Researcher: One arginine stands out at this site, on a helix amid hydrophobic and acidic residues. The target is an ACT domain-containing protein from an Actinomycetes bacterium.

Target: MTIDPTASTTASVVEVYADDEVGRFARIAMILSGEGVDVTAARATTIGDRIVDVFYVQINGEKIEASEDVAELRHAIIDGLEDS

Starting antibody Fv: VH: EVQLQESGPSLVKPSQTLSLTCSVTGDSISRNFWSWIRKFPGNKLEYMGYILNDETIYYHPSLKSRISITRDTSKNQYYLQLNSVTTEDTATYYCARIALDYWGQGTSVTVSS VL: DIVLTQSPATLSVTPGDSVSLSCRASQSVSKNFHWYQQKSHESPRLLIKYASTLQSGIPSRFSGSGSGTDFTLSINSVETEDFGMYFCQQFNSLPFTFGGGTKLEIK

A model of the two together, with the target as the first chain:
């Protein structure tokens, strides 16, 4: 999972690599909304034999660039994606 | 503060189309995922689907053939259409953000002849 | 579909009692699991997110625990304002599903 503030001029890009698309995409959407993160666009795409869920995100109309904000978002997503 | 408000008819005849509107204030529906949920008599809740935009929409499989969720960003509203209703569609309908942290007040819909 | 089974269906208590509500999933939902409260004539309110994280604005007498298939909502010293319906919800897999509810009522 990566968060890249440089991949878009208007948003940070969250990429999650996984083999299970349907449940994971909705789960990430749920987590982002619960963290107060705005999603401006999202898609699932296939790269090789992996599925990548891509979310374009902002807070208050801005990219998420501060290292502590990025770290907090990363932890929330990882915790929500952990298997039991 | 984000606020959501459902509106639409309280009575719909069988075989007709149920159409509901969710009006949103305090946030823009041009971003984020927006949901419809319904609560049947007997307290059974069903997650009906969500919309991000015209290309990213989810519908509950049992409703897929007759449900439509759309939006109008210029009015800051999103909509539910449910075709060919039966008495089994009698429920209170809620709109909510996908995280289910902000809900509308709910609108009671009865499907009856 | 993942089935969430709540027990008991009804829990009758006196204010001041401490109680636990159970929700059991038909398969693992990890911590992708929320608790909601719904009082009469109100919309559902998010209480506990991710099985154990208290939502902002919710009194600290509420707590949640569990992971995987067995989840518990605890209320320490029930207040009169706590009576109503409690629902669990999973968002691990589509379709998202809810439990049938537990009614917390005055004894």
């Amino acid at each position: 999972m990566t968060i890249d503030p440089t991949a878009s001029t208007t948003a940070s890009v969250v990429e999650v690599y996984a083999d299970d698309e349907v449940g994971r995409f909705a789960r990430i959407a749920m987590i982002l909304s619960g963290e107060g993160v705005d999603v401006t666009a999202a898609r699932a795409t296939t790269i090789g034999d992996r599925i990548v869920d891509v979310f374009y995100v902002q807070i208050n109309g801005e990219k998420i660039e501060a290292s502590e904000d990025v770290a907090e978002l990363r932890h929330a997503i990882i915790d929500g994606l952990e298997d039991s | 503060e984000v606020q959501l408000q459902e509106s639409g008819p309280s009575l719909v005849k069988p075989s007709q189309t149920l159409s509901l509107t969710c009006s949103v204030t305090g946030d823009s529906i041009s971003r984020n995922f927006w949901s419809w949920i319904r609560k049947f008599p007997g307290n059974k809740l069903e997650y009906m689907g969500y919309i991000l935009n015209d290309e990213t929409i989810y519908y509950h499989p049992s409703l897929k053939s007759r449900i439509s969720i759309t939006r109008d960003t210029s009015k800051n509203q999103y909509y539910l259409q449910l075709n060919s209703v039966t008495t089994e569609d009698t429920a209170t309908y809620y709109c909510a953000r996908i995280a289910l942290d902000y809900w509308g007040q709910g609108t009671s819909v009865t499907v009856s002849s | 579909d993942i089935v969430l089974t709540q027990s008991p269906a009804t829990l009758s208590v006196t204010p001041g009692d401490s109680v636990s509500l159970s929700c059991r999933a038909s398969q693992s939902v990890s911590k992708n699991f929320h608790w909601y409260q719904q009082k009469s004539h109100e919309s559902p309110r998010l209480l506990i997110k991710y099985a154990s994280t208290l939502q902002s604005g919710i009194p600290s007498r509420f707590s949640g625990s569990g992971s995987g298939t067995d989840f518990t909502l605890s209320i320490n010293s029930v207040e009169t304002e706590d009576f109503g319906m409690y629902f669990c919800q999973q968002f691990n897999s589509l379709p998202f599903t809810f439990g049938g509810g537990t009614k917390l009522e005055i004894k």

Modeller: That is R27. Numbering is sequential along each chain; binder residues carry HC (heavy) or LC (light), and unmarked ones are the target's. All structures and binding effects here are computed predictions, not measurements.

Researcher: What about HC N to L at position 32, HC T to R at position 56 and LC L to I at position 94?

Modeller: HC N32 hydrogen-bonds to D38 and the V39 backbone, HC T56 touches F25, and LC L94 touches V22 and A26. The mutant ranks far worse than the start, our incumbent. No reliable pose emerges, though losing the asparagine's polar side chain may contribute.

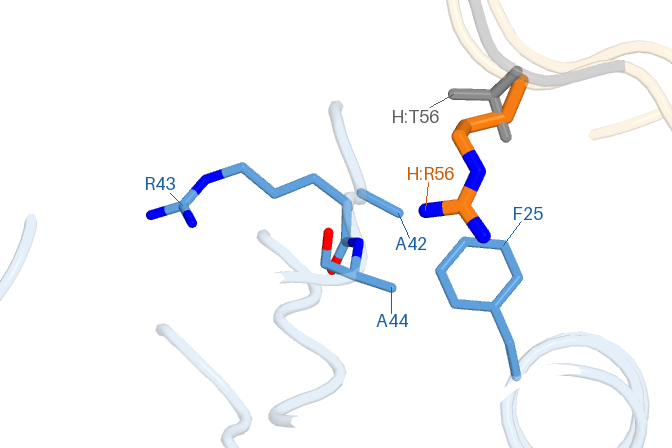
HC T to R at position 56, overlaid on the earlier pose near F25 and R43, with the old side chain gray, the new orange and target residues blue. Each close-up shows one of several predicted models, with close polar atoms joined by dashes; the discussion ignores those that don't recur across predictions.

Researcher: And HC Y to Q at position 50, LC S to T at position 30 and LC N to D at position 92?

Modeller: HC Y50 rests on A26, LC S30 bonds to the E82 backbone, and LC N92 bonds twice to R27. This ranks worse. HC Q50 still reaches A26, but LC T30 loses its bond, LC D92 keeps only the backbone one, and HC R31 leaves D38. The thinner polar network probably costs it.

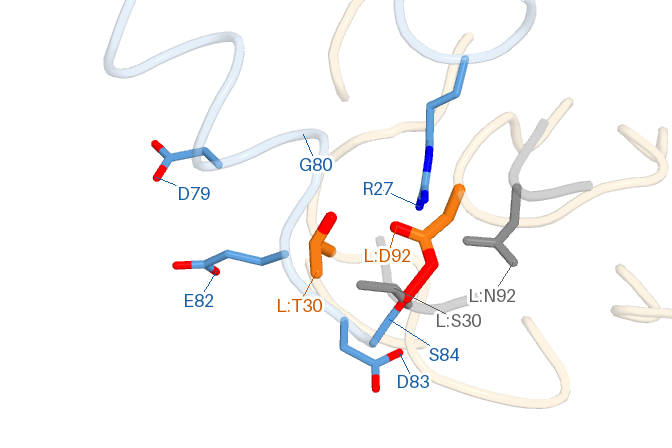
LC N to D at position 92 and S to T at position 30, near R27 and E82.

Researcher: Suppose LC takes S to R at position 30 and K to R at position 49?

Modeller: LC S30 has that E82 bond, while framework LC K49 grazes G34. The ranking hardly moves, so the incumbent stays. LC R30 forms salt bridges with E21 and D83, and LC R49 with E35. Repulsion between LC R30 and R27 may offset some gain.

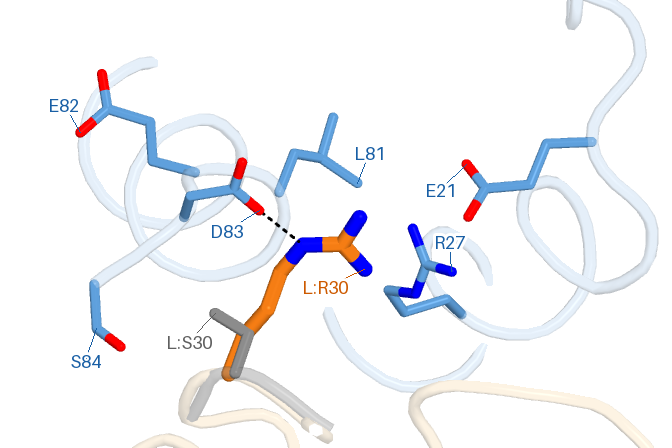
LC S to R at position 30, with E21, R27 and D83.

Researcher: How about HC L to P at position 52 with LC F to Q at position 91?

Modeller: HC L52 covers A41 and A42; LC F91 lies against R27 and M30. The pair ranks worse. The proline makes no lasting contact, the glutamine keeps only M30, and HC F33 slips off V39 and F55, suggesting a loss of hydrophobic packing.

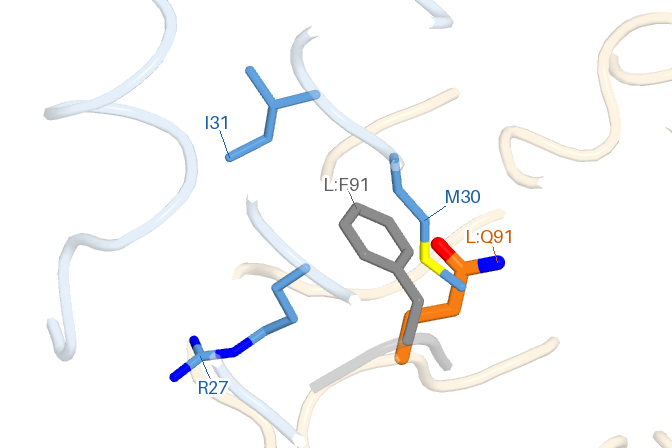
LC F to Q at position 91, beside R27 and M30.

Researcher: Take HC R to S at position 31, HC F to Y at position 33 and LC Y to K at position 50.

Modeller: HC R31 salt-bridges D38, HC F33 nestles among F25, A29, V39 and F55, and LC Y50 brushes I31 and E35. The result ranks worse. The bridge disappears, HC Y33 loses both target phenylalanines, and LC K50 merely skims D79 and G80. A hydroxyl may fit poorly in that nonpolar patch.

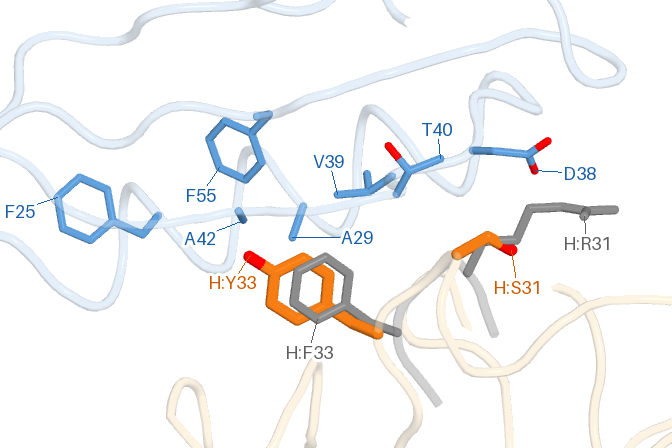
HC F to Y at position 33 and R to S at position 31, with F25, D38 and F55.

Researcher: What of HC N to F at position 32 and I to F at position 98?

Modeller: HC N32 holds D38 and V39, and HC I98 sits on A29 and M30. Together they rank worse. HC F98 keeps those partners, but HC F32 only leans on D38, so its missing hydrogen bonds are the likelier cause.

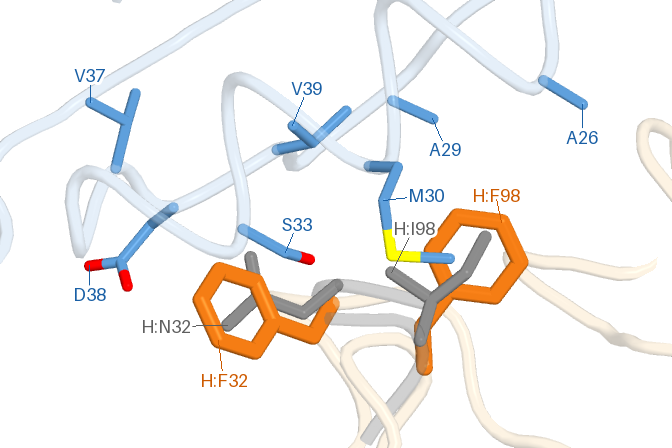
HC N to F at position 32 and I to F at position 98, near M30 and D38.

Researcher: And HC R to S at position 31 with N to G at position 32?

Modeller: Both original side chains engage D38. This mutant ranks far worse and has no dependable pose. Plausibly, removing both frees the loop from the strand edge, with glycine adding flexibility.

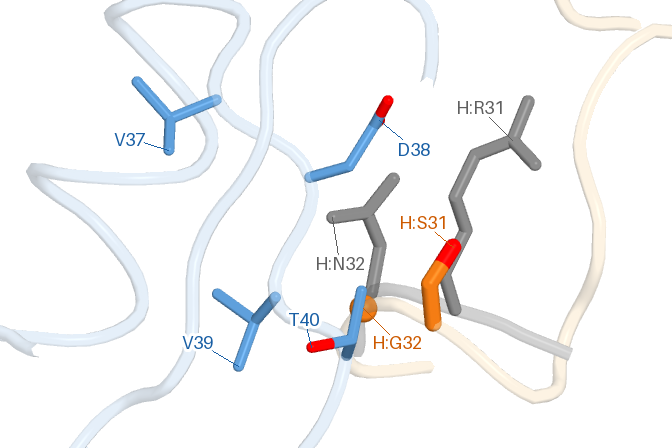
HC N to G at position 32 and R to S at position 31, by D38 and V39.

Researcher: Consider HC I to M at position 98 and LC F to Y at position 91.

Modeller: Both old residues touch M30, with HC I98 also on A29 and LC F91 on R27. It ranks better and becomes the incumbent. HC M98 extends to S33, while LC Y91 keeps M30. Flexible methionine may follow the helix more closely, though either change could be responsible.

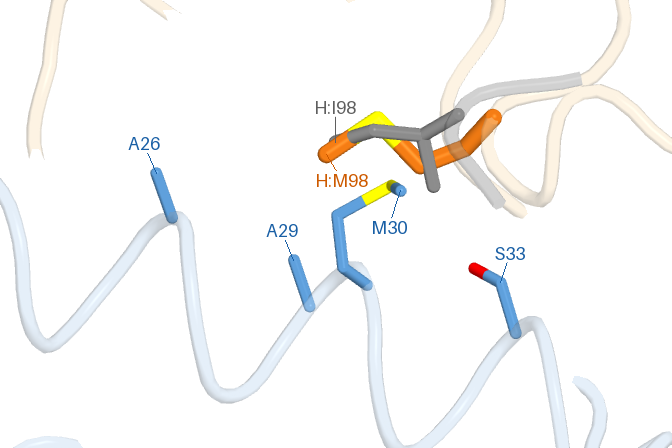
HC I to M at position 98, along A29, M30 and S33.

Researcher: From there, HC L to I at position 52 and A to Q at position 99?

Modeller: HC L52 lies on A41 and A42, and HC A99 on S33. The mutant ranks worse. HC Q99 adds no partner, and HC I52 trades both alanines for V39, perhaps because its earlier branching shortens its reach.

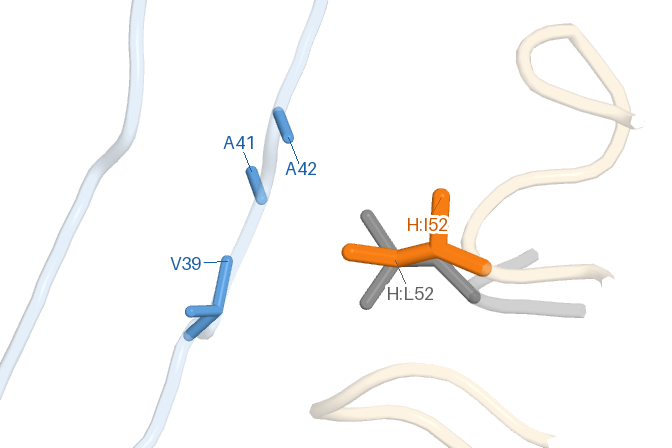
HC L to I at position 52, with V39, A41 and A42.

Researcher: What about HC R to S at position 31 alongside LC L to V at position 94?

Modeller: HC R31 pairs with D38, and LC L94 now spans V22, G23 and A26. Against the incumbent, this ranks worse. The serine cannot salt-bridge, the valine reaches only V22, and HC N32 loses a bond to V39. Both replacements may be too short.

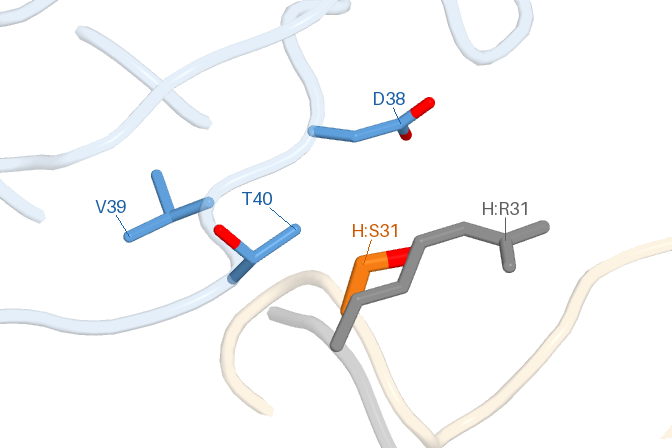
HC R to S at position 31, beside D38.

Researcher: And HC F to I at position 33, HC A to N at position 99 and LC Y to K at position 50?

Modeller: HC F33 fills its hydrophobic patch, HC A99 touches S33, and LC Y50 now packs on I31 and bonds to its backbone. The trio ranks worse. HC N99 gains a backbone bond to S33 and LC K50 bridges to E35, but HC I33 retains only A29 and HC N32 leaves D38. Those losses probably dominate.

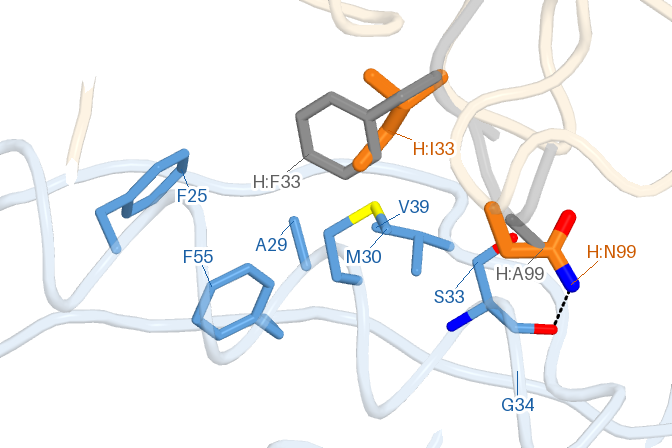
HC F to I at position 33 and A to N at position 99, with F25, S33 and F55.

Researcher: How do HC N to D at position 32 and LC N to R at position 92 fare?

Modeller: HC N32 bonds to D38 and V39, and LC N92 bonds through its backbone to R27. The mutant ranks about level, leaving the incumbent in place. HC D32 turns to S33 but keeps the V39 backbone pairing. LC R92 bridges to E21 and D83, possibly balanced by its closeness to R27 and the lost bridge from HC R31 to D38.

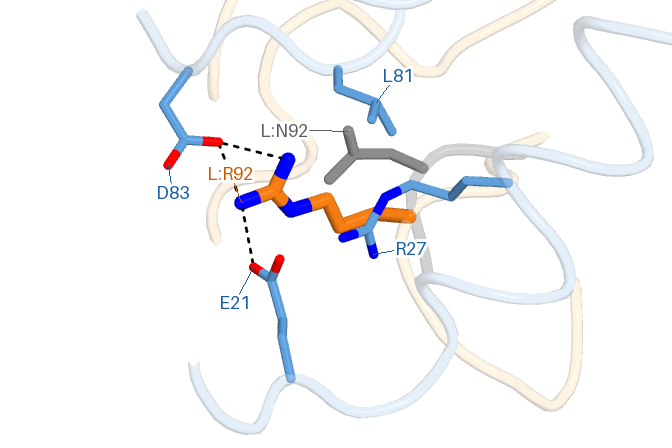
LC N to R at position 92, among E21, R27 and D83.

Researcher: What about HC A to G at position 99 with LC S to R at position 30?

Modeller: HC A99 contacts S33, and LC S30 the E82 backbone. This ranks better, giving a new incumbent. LC R30 again bridges to E21 and D83. HC G99 scarcely meets the target, but HC M98 gains a backbone bond to S33. Since this arginine appeared earlier in a level mutant, glycine may help by letting the loop settle.

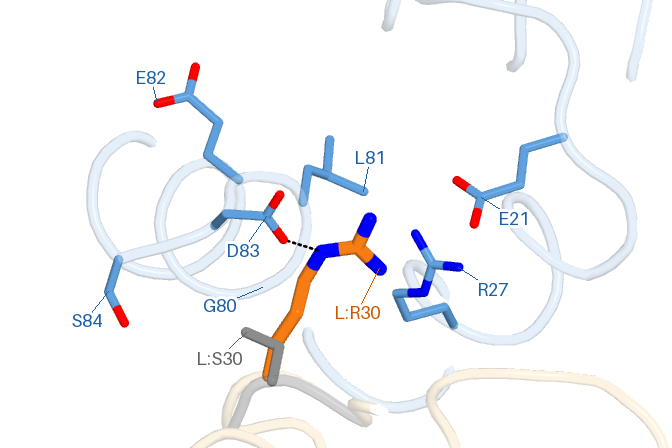
LC S to R at position 30, near E21, R27 and D83.

Researcher: Then HC R to N at position 31 and LC Y to F at position 91?

Modeller: HC R31 now touches T40 as well as bridging to D38, and LC Y91 lies on R27 and M30. The combination ranks worse. LC F91 adds I31, but HC N31 has no charge and HC N32 swings from D38 to S33. The weakened hold on D38 seems the likelier cause.

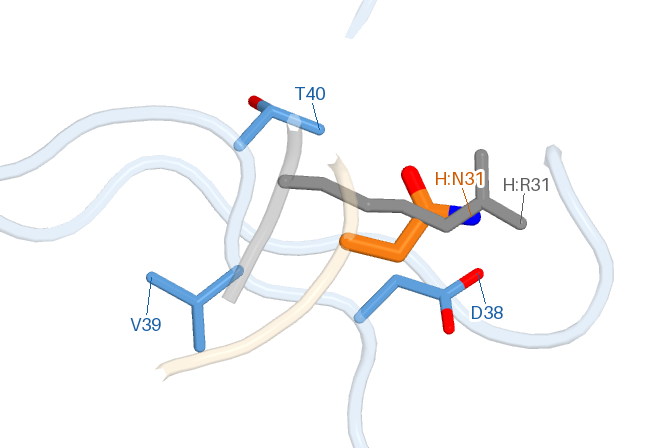
HC R to N at position 31, with D38, V39 and T40.

Researcher: And HC L to F at position 52, LC K to R at position 49 and LC Y to R at position 50?

Modeller: HC L52 covers A41 and A42, LC K49 now bonds to the G34 backbone, and LC Y50 engages I31, G34 and E35. The mutant ranks better and takes over. HC F52 adds V39, both arginines bridge to E35, and LC R50 also reaches D79 and A76. Broader packing and charge pairing could each contribute.

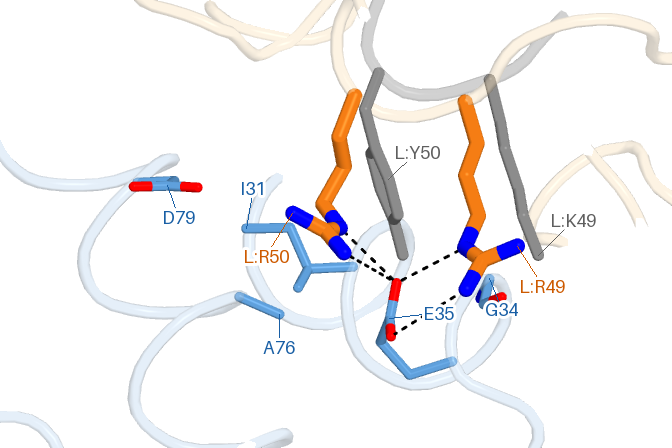
LC Y to R at position 50 and K to R at position 49, with E35 and D79.

Researcher: Which design is best overall?

Modeller: That one, which ranks far better than the start. It carries HC F52, M98 and G99, and LC R30, R49, R50 and Y91.

Its sequence: VH: EVQLQESGPSLVKPSQTLSLTCSVTGDSISRNFWSWIRKFPGNKLEYMGYIFNDETIYYHPSLKSRISITRDTSKNQYYLQLNSVTTEDTATYYCARMGLDYWGQGTSVTVSS VL: DIVLTQSPATLSVTPGDSVSLSCRASQSVRKNFHWYQQKSHESPRLLIRRASTLQSGIPSRFSGSGSGTDFTLSINSVETEDFGMYFCQQYNSLPFTFGGGTKLEIK

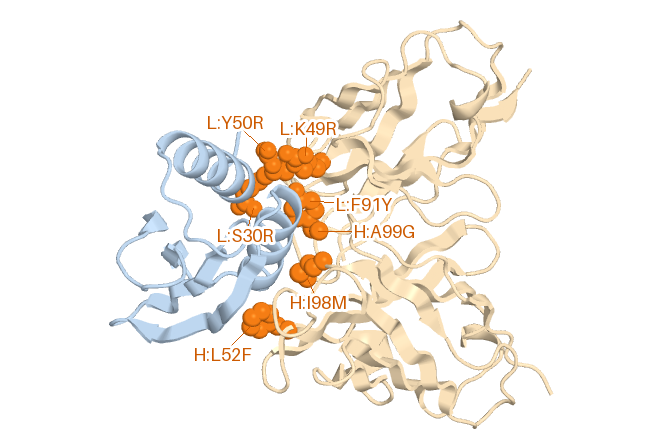
The final complex, target pale blue and binder pale orange, with side chains differing from the start as orange spheres.

Researcher: So what does this target want?

Modeller: Changes always came in groups, so single positions remain inferences. The predictions favor HC R31 and N32 holding D38 and V39, phenylalanines at HC 33 and 52 over the hydrophobic face, and HC M98 with LC Y91 on M30, plus glycine at HC 99. Around the acidic rim, they favor arginines at LC 30, 49 and 50, reaching E21, D83, E35 and D79, although nearby R27 may temper added positive charge. They disfavor losing the charge at HC 31, phenylalanine, leucine or glycine at HC 32, and smaller side chains at HC 33, HC 52 or LC 94.